# Antibody variants against a Xanthomonadaceae phosphoglycerate mutase

The target was phosphoglycerate mutase from Xanthomonadaceae: MQTTFIVVRHAEKLAGGAEDPPLDGDGQARAQALAQTLAEVPLQAVYSTPTRRTRETAAPVAAAMGLEVRDYDPGLAPSELATMLHIRHAGDTVLLVGHSNTVPGIVTALCACPVDPLTEEDYGDLYLVRLSADGEATMERGRF

The starting antibody Fv, numbered sequentially along each chain: VH: QVQLQESGPGLVKPSETLSLTCTVSGFSVEDADLHWVRQAPGKGLEWLGVIFASGKLYYNTPFTSRLTISVDTSKNQFSLKLSSVTAADTAVYYCARDRFGNLDHWGQGTLVTVSS VL: EIVLTQSPDFQSVTPKEKVTITCRASQSVGRFFHWYQQKPDQSPKLLIKHVSTLHSGIPSRFSGSGSGTDFTLTINSLEAEDAATYYCQQVFMERTTFGQGTKLEIK

Predicted complex (target, then binder):
Amino acid sequence: MQTTFIVVRHAEKLAGGAEDPPLDGDGQARAQALAQTLAEVPLQAVYSTPTRRTRETAAPVAAAMGLEVRDYDPGLAPSELATMLHIRHAGDTVLLVGHSNTVPGIVTALCACPVDPLTEEDYGDLYLVRLSADGEATMERGRF
Amino acid sequence: QVQLQESGPGLVKPSETLSLTCTVSGFSVEDADLHWVRQAPGKGLEWLGVIFASGKLYYNTPFTSRLTISVDTSKNQFSLKLSSVTAADTAVYYCARDRFGNLDHWGQGTLVTVSS
Amino acid sequence: EIVLTQSPDFQSVTPKEKVTITCRASQSVGRFFHWYQQKPDQSPKLLIKHVSTLHSGIPSRFSGSGSGTDFTLTINSLEAEDAATYYCQQVFMERTTFGQGTKLEIK
């Protein structure tokens, strides 16, 4: 039995002073690309923080799979989020959409492996983490 | 304020069913994972099982044929039934809350003695 | 089943000493691992979560370290109120287990 987490930062957001900006045109295209990248992946759950940009990044792939986007509390420590989801989604494949300041920590909490920080200019990194029931963990990086 | 309190009979006869209720306050049973843990006199902690907020149940393997965990959302309670008890089931029984993968609040525990 | 083995089972300690308790898992559990403290006649209390993060209200003399299969709880300057039994817990998947416990008593 293997648990799989796919972790991404939200796509490009609309510039300007909006409090909760939606995705811009590049971001919308990237959200569609995420759905294509994951088209053959058997997702069982999709999570995002409750912002427009993260929910909109998750929406195309969630819709394609017939899944709702579930919110998670952005105030949870990455280790708390990782533990909760690993317990509750044993054997599942789960997509998590987060932020540049939280995604590396979430990936590290899941794999117990080092992950470099993301900057505000870093879009399109995809982290694939596999956790086997025997305690082996792997992390692969991709793009979307 | 988060509180959990175990209640039920303190004495159960061998071969009968041990039945306990955990009454919670300060949170809804629907918003957390809910565990039962026991501790035989002078012994360590033994995890019995969990009911997830989703309703999914997991029991510790030795107890799968004898243990039932259930939730009553209208009373904000969850319960334990352990059938066919023996003296080996004499223990303090704890209920505990799990929101983020750790048992952050515990009841005070209730001693159940299995004796003729 | 993931078995957690603590060492020592029992230790008689003097106030102000540094105390170290170990826990070994039968397979890697990553950092999905906690410590609990149980004082005599009390319920267990969450002490350290996710290997090294102190739970709210826990004094800074407590610390935790390790990953994978080998974990350590350290009390840097023991206080009399630290006389208790300490349990490690793995939370790797849906079926959690505890170590057998380490009892600390004051000399």
């Amino acid at each position: 039995m293997q648990t799989t987490f796919i972790v991404v930062r939200h796509a490009e957001k609309l510039a300007g002073g909006a409090e909760d900006p939606p995705l811009d045109g590049d971001g919308q295209a990237r959200a569609q690309a995420l759905a294509q990248t994951l088209a053959e992946v058997p997702l069982q759950a999709v999570y995002s923080t409750p912002t427009r940009r993260t929910r909109e990044t998750a929406a195309p792939v969630a819709a394609a799979m017939g899944l709702e986007v579930r919110d998670y509390d952005p105030g949870l420590a990455p280790s708390e989020l990782a533990t909760m989801l690993h317990i509750r989604h044993a054997g599942d494949t789960v997509l998590l959409v987060g932020h540049s300041n939280t995604v590396p920590g979430i990936v590290t909490a899941l794999c117990a492996c080092p992950v470099d920080p993301l900057t505000e200019e870093d879009y399109g990194d995809l982290y694939l983490v596999r956790l086997s029931a025997d305690g082996e963990a792997t992390m692969e990086r991709g793009r979307f | 304020q988060v509180q959990l309190q175990e209640s039920g009979p303190g004495l159960v006869k061998p071969s009968e069913t041990l039945s306990l209720t955990c009454t919670v306050s300060g949170f809804s049973v629907e918003d957390a994972d809910l565990h039962w843990v026991r501790q035989a006199p002078g012994k360590g902690l033994e995890w019995l099982g969990v009911i997830f907020a989703s309703g999914k149940l997991y029991y510790n393997t030795p107890f799968t044929s004898r243990l039932t965990i259930s939730v009553d959302t209208s009373k904000n309670q969850f319960s334990l039934k352990l059938s066919s008890v023996t003296a080996a089931d004499t223990a303090v029984y704890y209920c505990a809350r799990d929101r983020f993968g750790n048992l952050d609040h515990w009841g005070q525990g209730t001693l159940v003695t299995v004796s003729s | 089943e993931i078995v957690l083995t603590q060492s020592p089972d029992f230790q008689s300690v003097t106030p102000k000493e540094k105390v170290t308790i170990t826990c070994r898992a039968s397979q890697s559990v990553g950092r999905f691992f906690h410590w609990y403290q149980q004082k005599p006649d009390q319920s267990p209390k969450l002490l350290i979560k996710h290997v090294s993060t102190l739970h709210s209200g826990i004094p800074s003399r407590f610390s935790g370290s390790g990953s994978g299969t080998d974990f350590t709880l350290t009390i840097n300057s023991l206080e009399a109120e630290d006389a208790a039994t300490y349990y490690c817990q793995q939370v790797f998947m849906e079926r959690t287990t505890f170590g057998q416990g380490t009892k600390l008593e004051i000399k």

All structures and binding effects described here were inferred by computation, not observed in experiments.

## VH F52Y

The CDR-H2 replacement F52Y ranked far worse than the starting design, which remained the template. VH Phe52 had rested against target Ile87 and Arg88. Tyrosine adds only a hydroxyl, which may be costly to bury without a partner, but the mutant gave no reliable complex in which to check this.

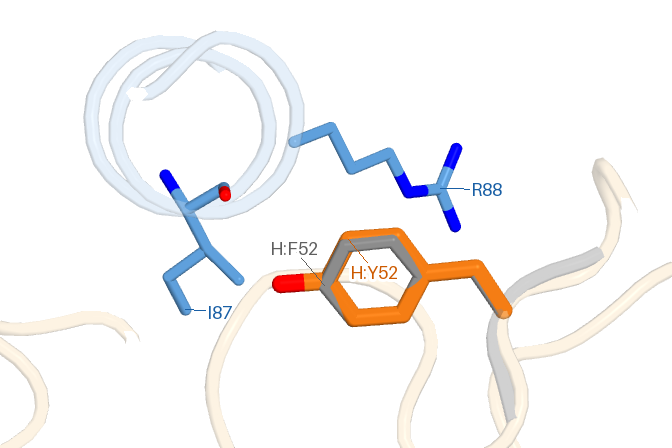
VH F52Y laid onto the template's pose, with the old side chain gray, the new one orange, and target Ile87 and Arg88 blue. Dashes in these pictures mark polar contacts in a single prediction; the text follows the consensus of the predictions, so the two can differ.

## VH G101H + VL F92H

Computed binding went down sharply with VH G101H + VL F92H. In CDR-H3, Gly101 had grazed target Thr83 and Ile87. In CDR-L3, Phe92 had lain against target His86, Ala133 and Gly135, its backbone hydrogen-bonded to that histidine. The mutant could not be placed confidently, so crowding at VH 101 and added polarity at VL 92 both remained possible causes.

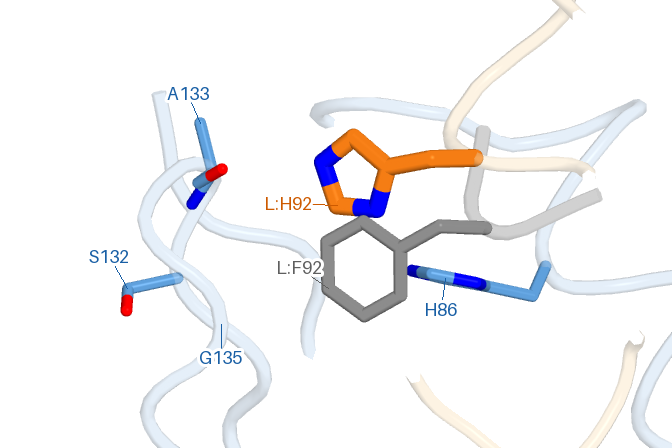
VL F92H laid onto the template's pose, beside target His86, Ala133 and Gly135.

## VL M93L

The CDR-L3 mutant M93L was predicted to bind much more tightly and became the template. Methionine had contacted target Met1, Ala90 and Ala133; leucine met target Thr3, His86 and Ala90. The backbones of VL Leu93 and Val91 gained hydrogen bonds to target His86, while VL Phe92 lost its own.

VL Glu94 also reached target Ala90, although VL Val91 left target Thr83 and VL His50 lost a bond to the target Ser79 backbone. The shorter, branched leucine probably let the loop settle more favorably around target His86.

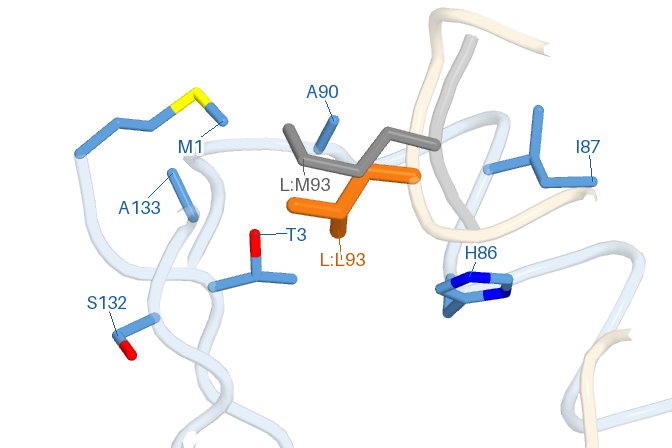
VL M93L among target Met1, Thr3, His86, Ala90 and Ala133.

## VH R99E + VL H50Y

VH R99E + VL H50Y was far inferior by the score. Arg99 in CDR-H3 had only skimmed target Met84 and Arg88, whereas His50 in CDR-L2 had contacted target Ser79 and Glu80 and hydrogen-bonded to target Thr83. No dependable complex emerged. The larger tyrosine may have disrupted that bond, or the charge reversal may have been unfavorable near target Glu80.

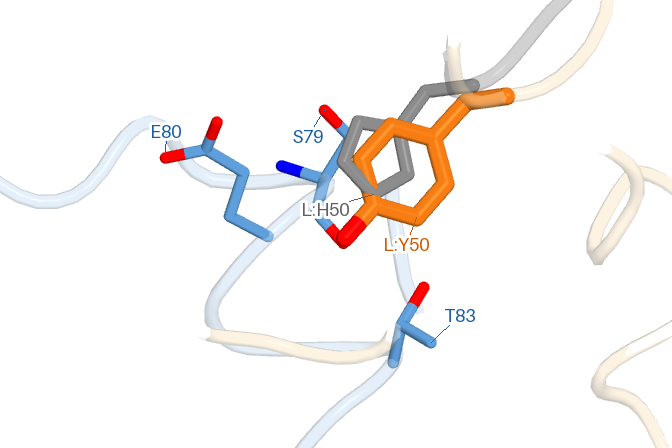
VL H50Y beside target Ser79, Glu80 and Thr83.

## VH R99F + VL L93Y

Together, VH R99F + VL L93Y were predicted to impair binding greatly. VH Phe99 scarcely reached target Glu80. VL Tyr93 made extensive contacts, including new hydrogen bonds to target Thr3 and the target Leu131 backbone. However, VL Val91 lost its backbone bond to target His86, and VL Glu94 left target Ala90. The loop may have fitted less well, but the contacts did not clearly explain so large a drop.

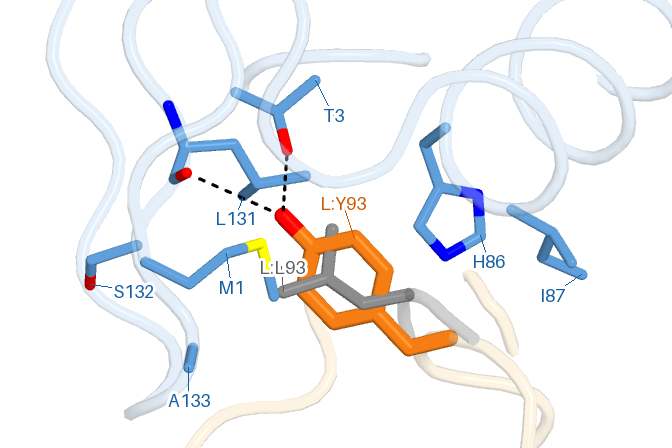
VL L93Y among target Met1, Thr3, His86, Leu131 and Ala133.

## VL S28D

S28D, in CDR-L1, ranked far worse. VL Ser28 had made only light contact with target Gly135, and the mutant's placement was uncertain. Moving a carboxylate out of water can be costly, though such a marginal contact offered little explanation.

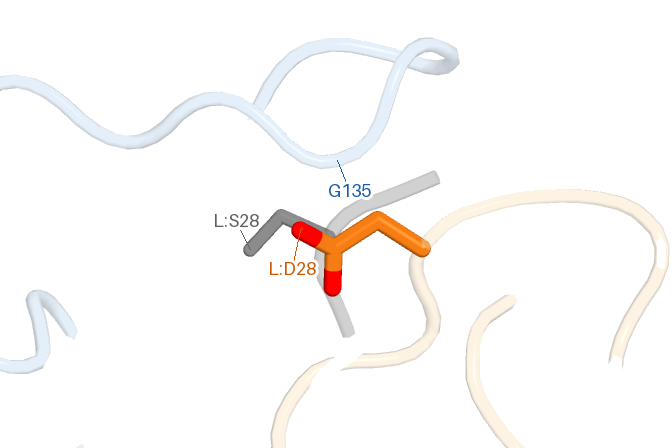
VL S28D next to target Gly135.

## VH F100Y + VL T96W

Computed binding went up with VH F100Y + VL T96W, and both replacements entered the template. In CDR-H3, Tyr100 kept phenylalanine's contacts with target Leu76, Glu80 and Met84. In CDR-L3, Thr96 had lacked a stable contact, whereas tryptophan reached target Ile87. VL Arg95 gained a hydrogen bond to the target Ala133 backbone, and VL Glu94 slipped off target Ala90. Covering the hydrophobic isoleucine plausibly helped, but neither replacement was tested alone.

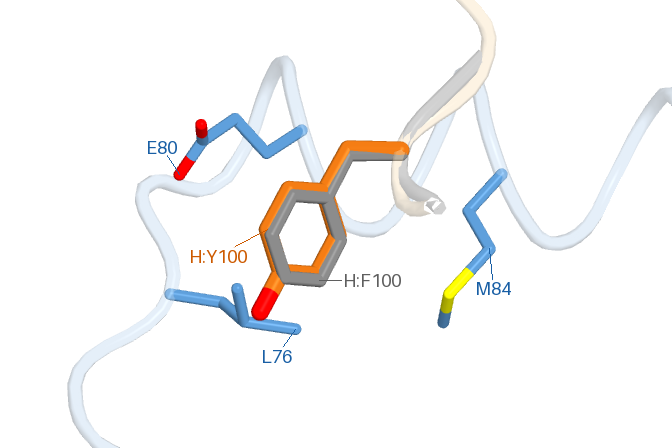
VH F100Y against target Leu76, Glu80 and Met84.

## VL F92H + L93I

The mutant VL F92H + L93I was predicted to bind much more weakly. VL Phe92 had covered target Leu131, Ser132, Ala133 and Gly135, while VL Leu93 had engaged target Thr3, His86 and Ala90. Histidine is more polar than phenylalanine, and isoleucine branches closer to the backbone than leucine. Either could have unsettled the loop, though no trustworthy structure showed how.

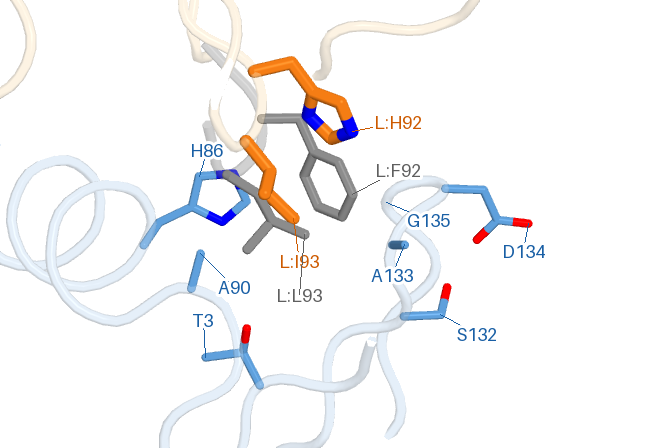
VL F92H + L93I near target Thr3, His86, Ala90, Ala133 and Gly135.

## VL R31W

With R31W in CDR-L1, computed binding fell steeply. Arginine had brushed target Ala112, and tryptophan made only glancing contact with target Thr108, Ala109 and Ala112. Meanwhile, VL Ser28 lost target Gly135, and VL Phe92 lost target Leu131 and Ser132. The bulky ring apparently disturbed nearby packing without finding a snug site itself.

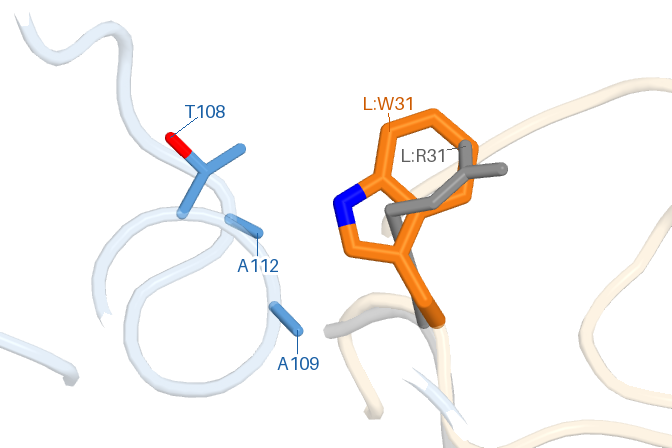
VL R31W beside target Thr108, Ala109 and Ala112.

## VH F52W

VH F52W was predicted to impair binding severely. Phenylalanine had still rested on target Ile87 and Arg88, and the mutant had no convincing binding arrangement. Since tyrosine had also fared badly, this site may have little room for anything larger than phenylalanine.

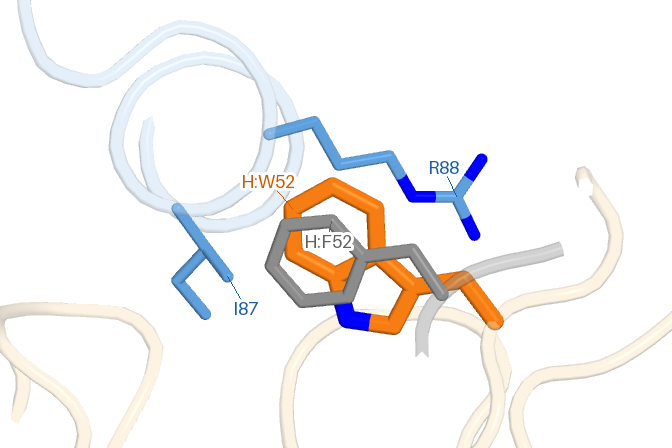
VH F52W beside target Ile87 and Arg88.

## VL G30L + E94G

VL G30L + E94G was superior by the score and became the template. In CDR-L1, Gly30 had hardly reached target Ala112; leucine settled against target Ala112 and Ala137, small nonpolar partners suited to it. In CDR-L3, position 94 stayed marginal, trading faint contact with target Met1 and Ala90 for a brush with target Ile87.

VL Arg31 now leaned on target Ala112, and VL Phe92 exchanged target Leu131 and Ser132 for His86. VL Val91 lost its backbone bond to that histidine, so the bond seemed dispensable. The gain could have come from new packing, removal of a charge, or both.

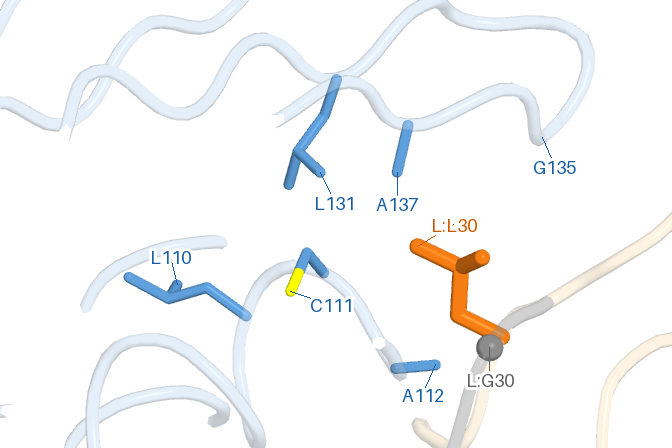
VL G30L among target Leu110, Ala112, Leu131 and Ala137.

## VL F92P + L93H

VL F92P + L93H ranked far worse. Both original residues had contacted target His86, with VL Phe92 extending to target Ala133 and Gly135, and VL Leu93 to target Met1, Thr3 and Ala90. The mutant could not be positioned reliably. Proline removes the aromatic ring and restricts the backbone, while histidine adds polarity; either might have spoiled the fit.

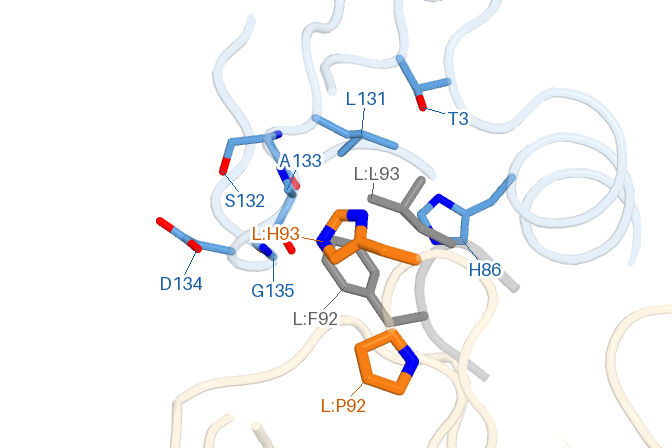
VL F92P + L93H near target Thr3, His86, Ala133 and Gly135.

## VH Y100G + VL F32L

Much weaker binding was predicted for VH Y100G + VL F32L. VH Tyr100 had covered target Leu76 and Glu80, and Phe32 in CDR-L1 had nestled among target Ala82, Thr83, His86 and Leu110. Removing both rings probably sacrificed substantial packing, although the modelled complex was too uncertain to confirm it.

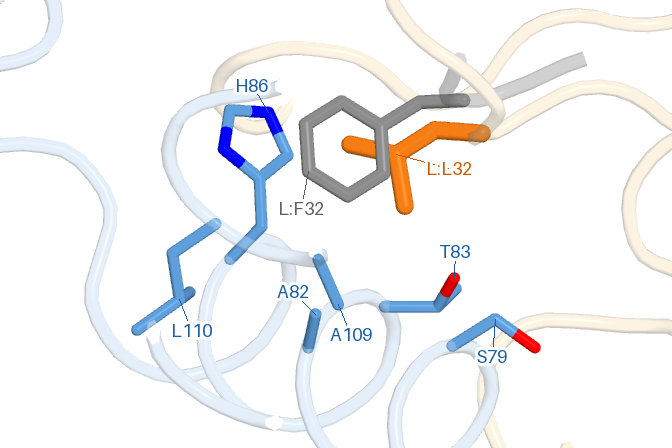
VL F32L among target Ala82, Thr83, His86 and Leu110.

## VH Y100G + VL F32A

VH Y100G + VL F32A was far inferior to the template by the score. Where the rings had packed, VH Gly100 merely skimmed target Glu80, Thr83 and Met84, and VL Ala32 grazed target Thr83 and His86. VL Leu30 and Arg31 also lost their packing around target Ala112, suggesting that the disruption spread along CDR-L1.

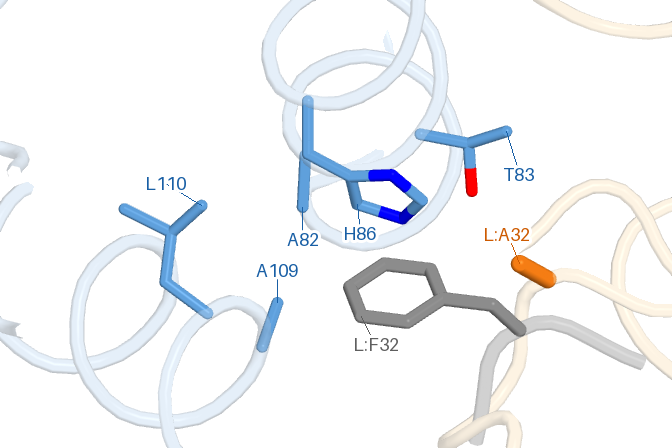
VL F32A from the double mutant, with target Ala82, Thr83, His86 and Leu110.

## VL V91M

Computed binding went down with V91M in CDR-L3. Valine had contacted target Ile87; methionine kept that contact and added target Thr83. The contacts therefore did not explain the decline, though immobilizing a longer, flexible side chain may have cost more than it gained.

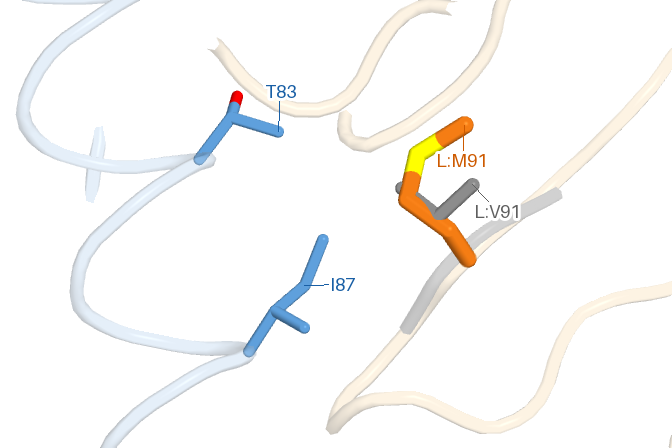
VL V91M against target Thr83 and Ile87.

## VL F32A

On its own, VL F32A was predicted to impair binding greatly. Of the ring's contacts with target Ala82, Thr83, His86 and Leu110, alanine kept only a trace with the histidine. VL Arg31 also left target Ala112, and VL Phe92 left target His86. Because VH Tyr100 was intact, this mutant isolated the value of VL Phe32, which seemed to support its neighbors too.

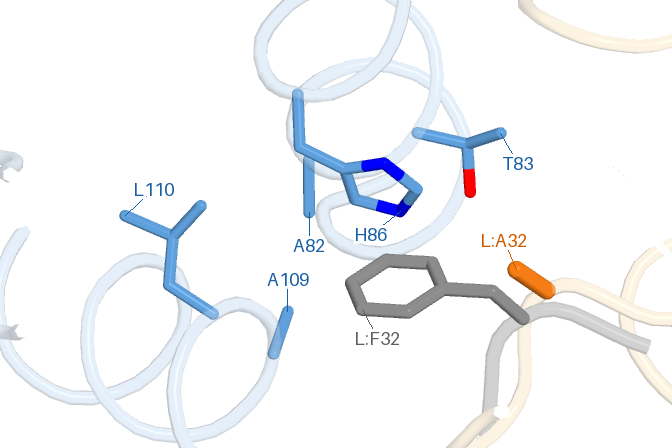
VL F32A among target Ala82, Thr83, His86 and Leu110.

## The resulting design and the target's preferences

The best design carried VH F100Y and VL G30L + M93L + E94G + T96W. It ranked far better than the start, with a confidently predicted interface.

Its sequence was: VH: QVQLQESGPGLVKPSETLSLTCTVSGFSVEDADLHWVRQAPGKGLEWLGVIFASGKLYYNTPFTSRLTISVDTSKNQFSLKLSSVTAADTAVYYCARDRYGNLDHWGQGTLVTVSS VL: EIVLTQSPDFQSVTPKEKVTITCRASQSVLRFFHWYQQKPDQSPKLLIKHVSTLHSGIPSRFSGSGSGTDFTLTINSLEAEDAATYYCQQVFLGRWTFGQGTKLEIK

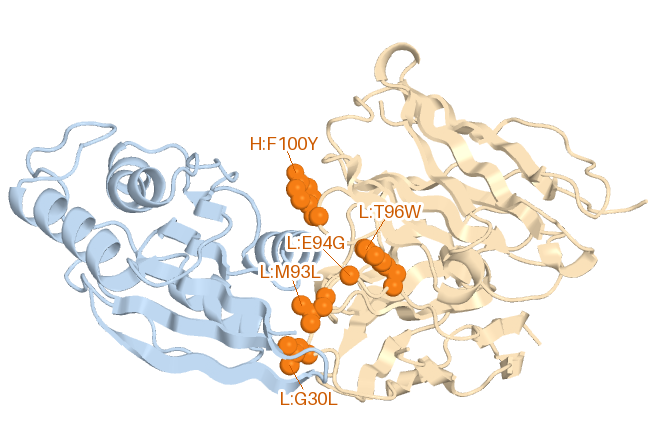
The whole final complex, with the target pale blue, the binder pale orange, and side chains that differ from the start as orange spheres.

The predictions favored aromatic and aliphatic packing along the target helix from Ser79 to Arg88. The clearest evidence supported VL Phe32 and Leu93 around target His86, and VH Phe52 on target Ile87. VL Leu30, Gly94 and Trp96 and VH Tyr100 were supported only by paired replacements, as was keeping VL Phe92. Salt bridges from VH Asp33 to target Arg88 and from VL Lys49 to target Glu80 flanked this surface, but were never varied.

The predictions argued against shrinking VL Phe32, enlarging VH Phe52 or VL Val91, and placing aspartate at VL 28 or tryptophan at VL 31. Overall, they favored nonpolar side chains sized to each site over extra bulk or extra contacts alone.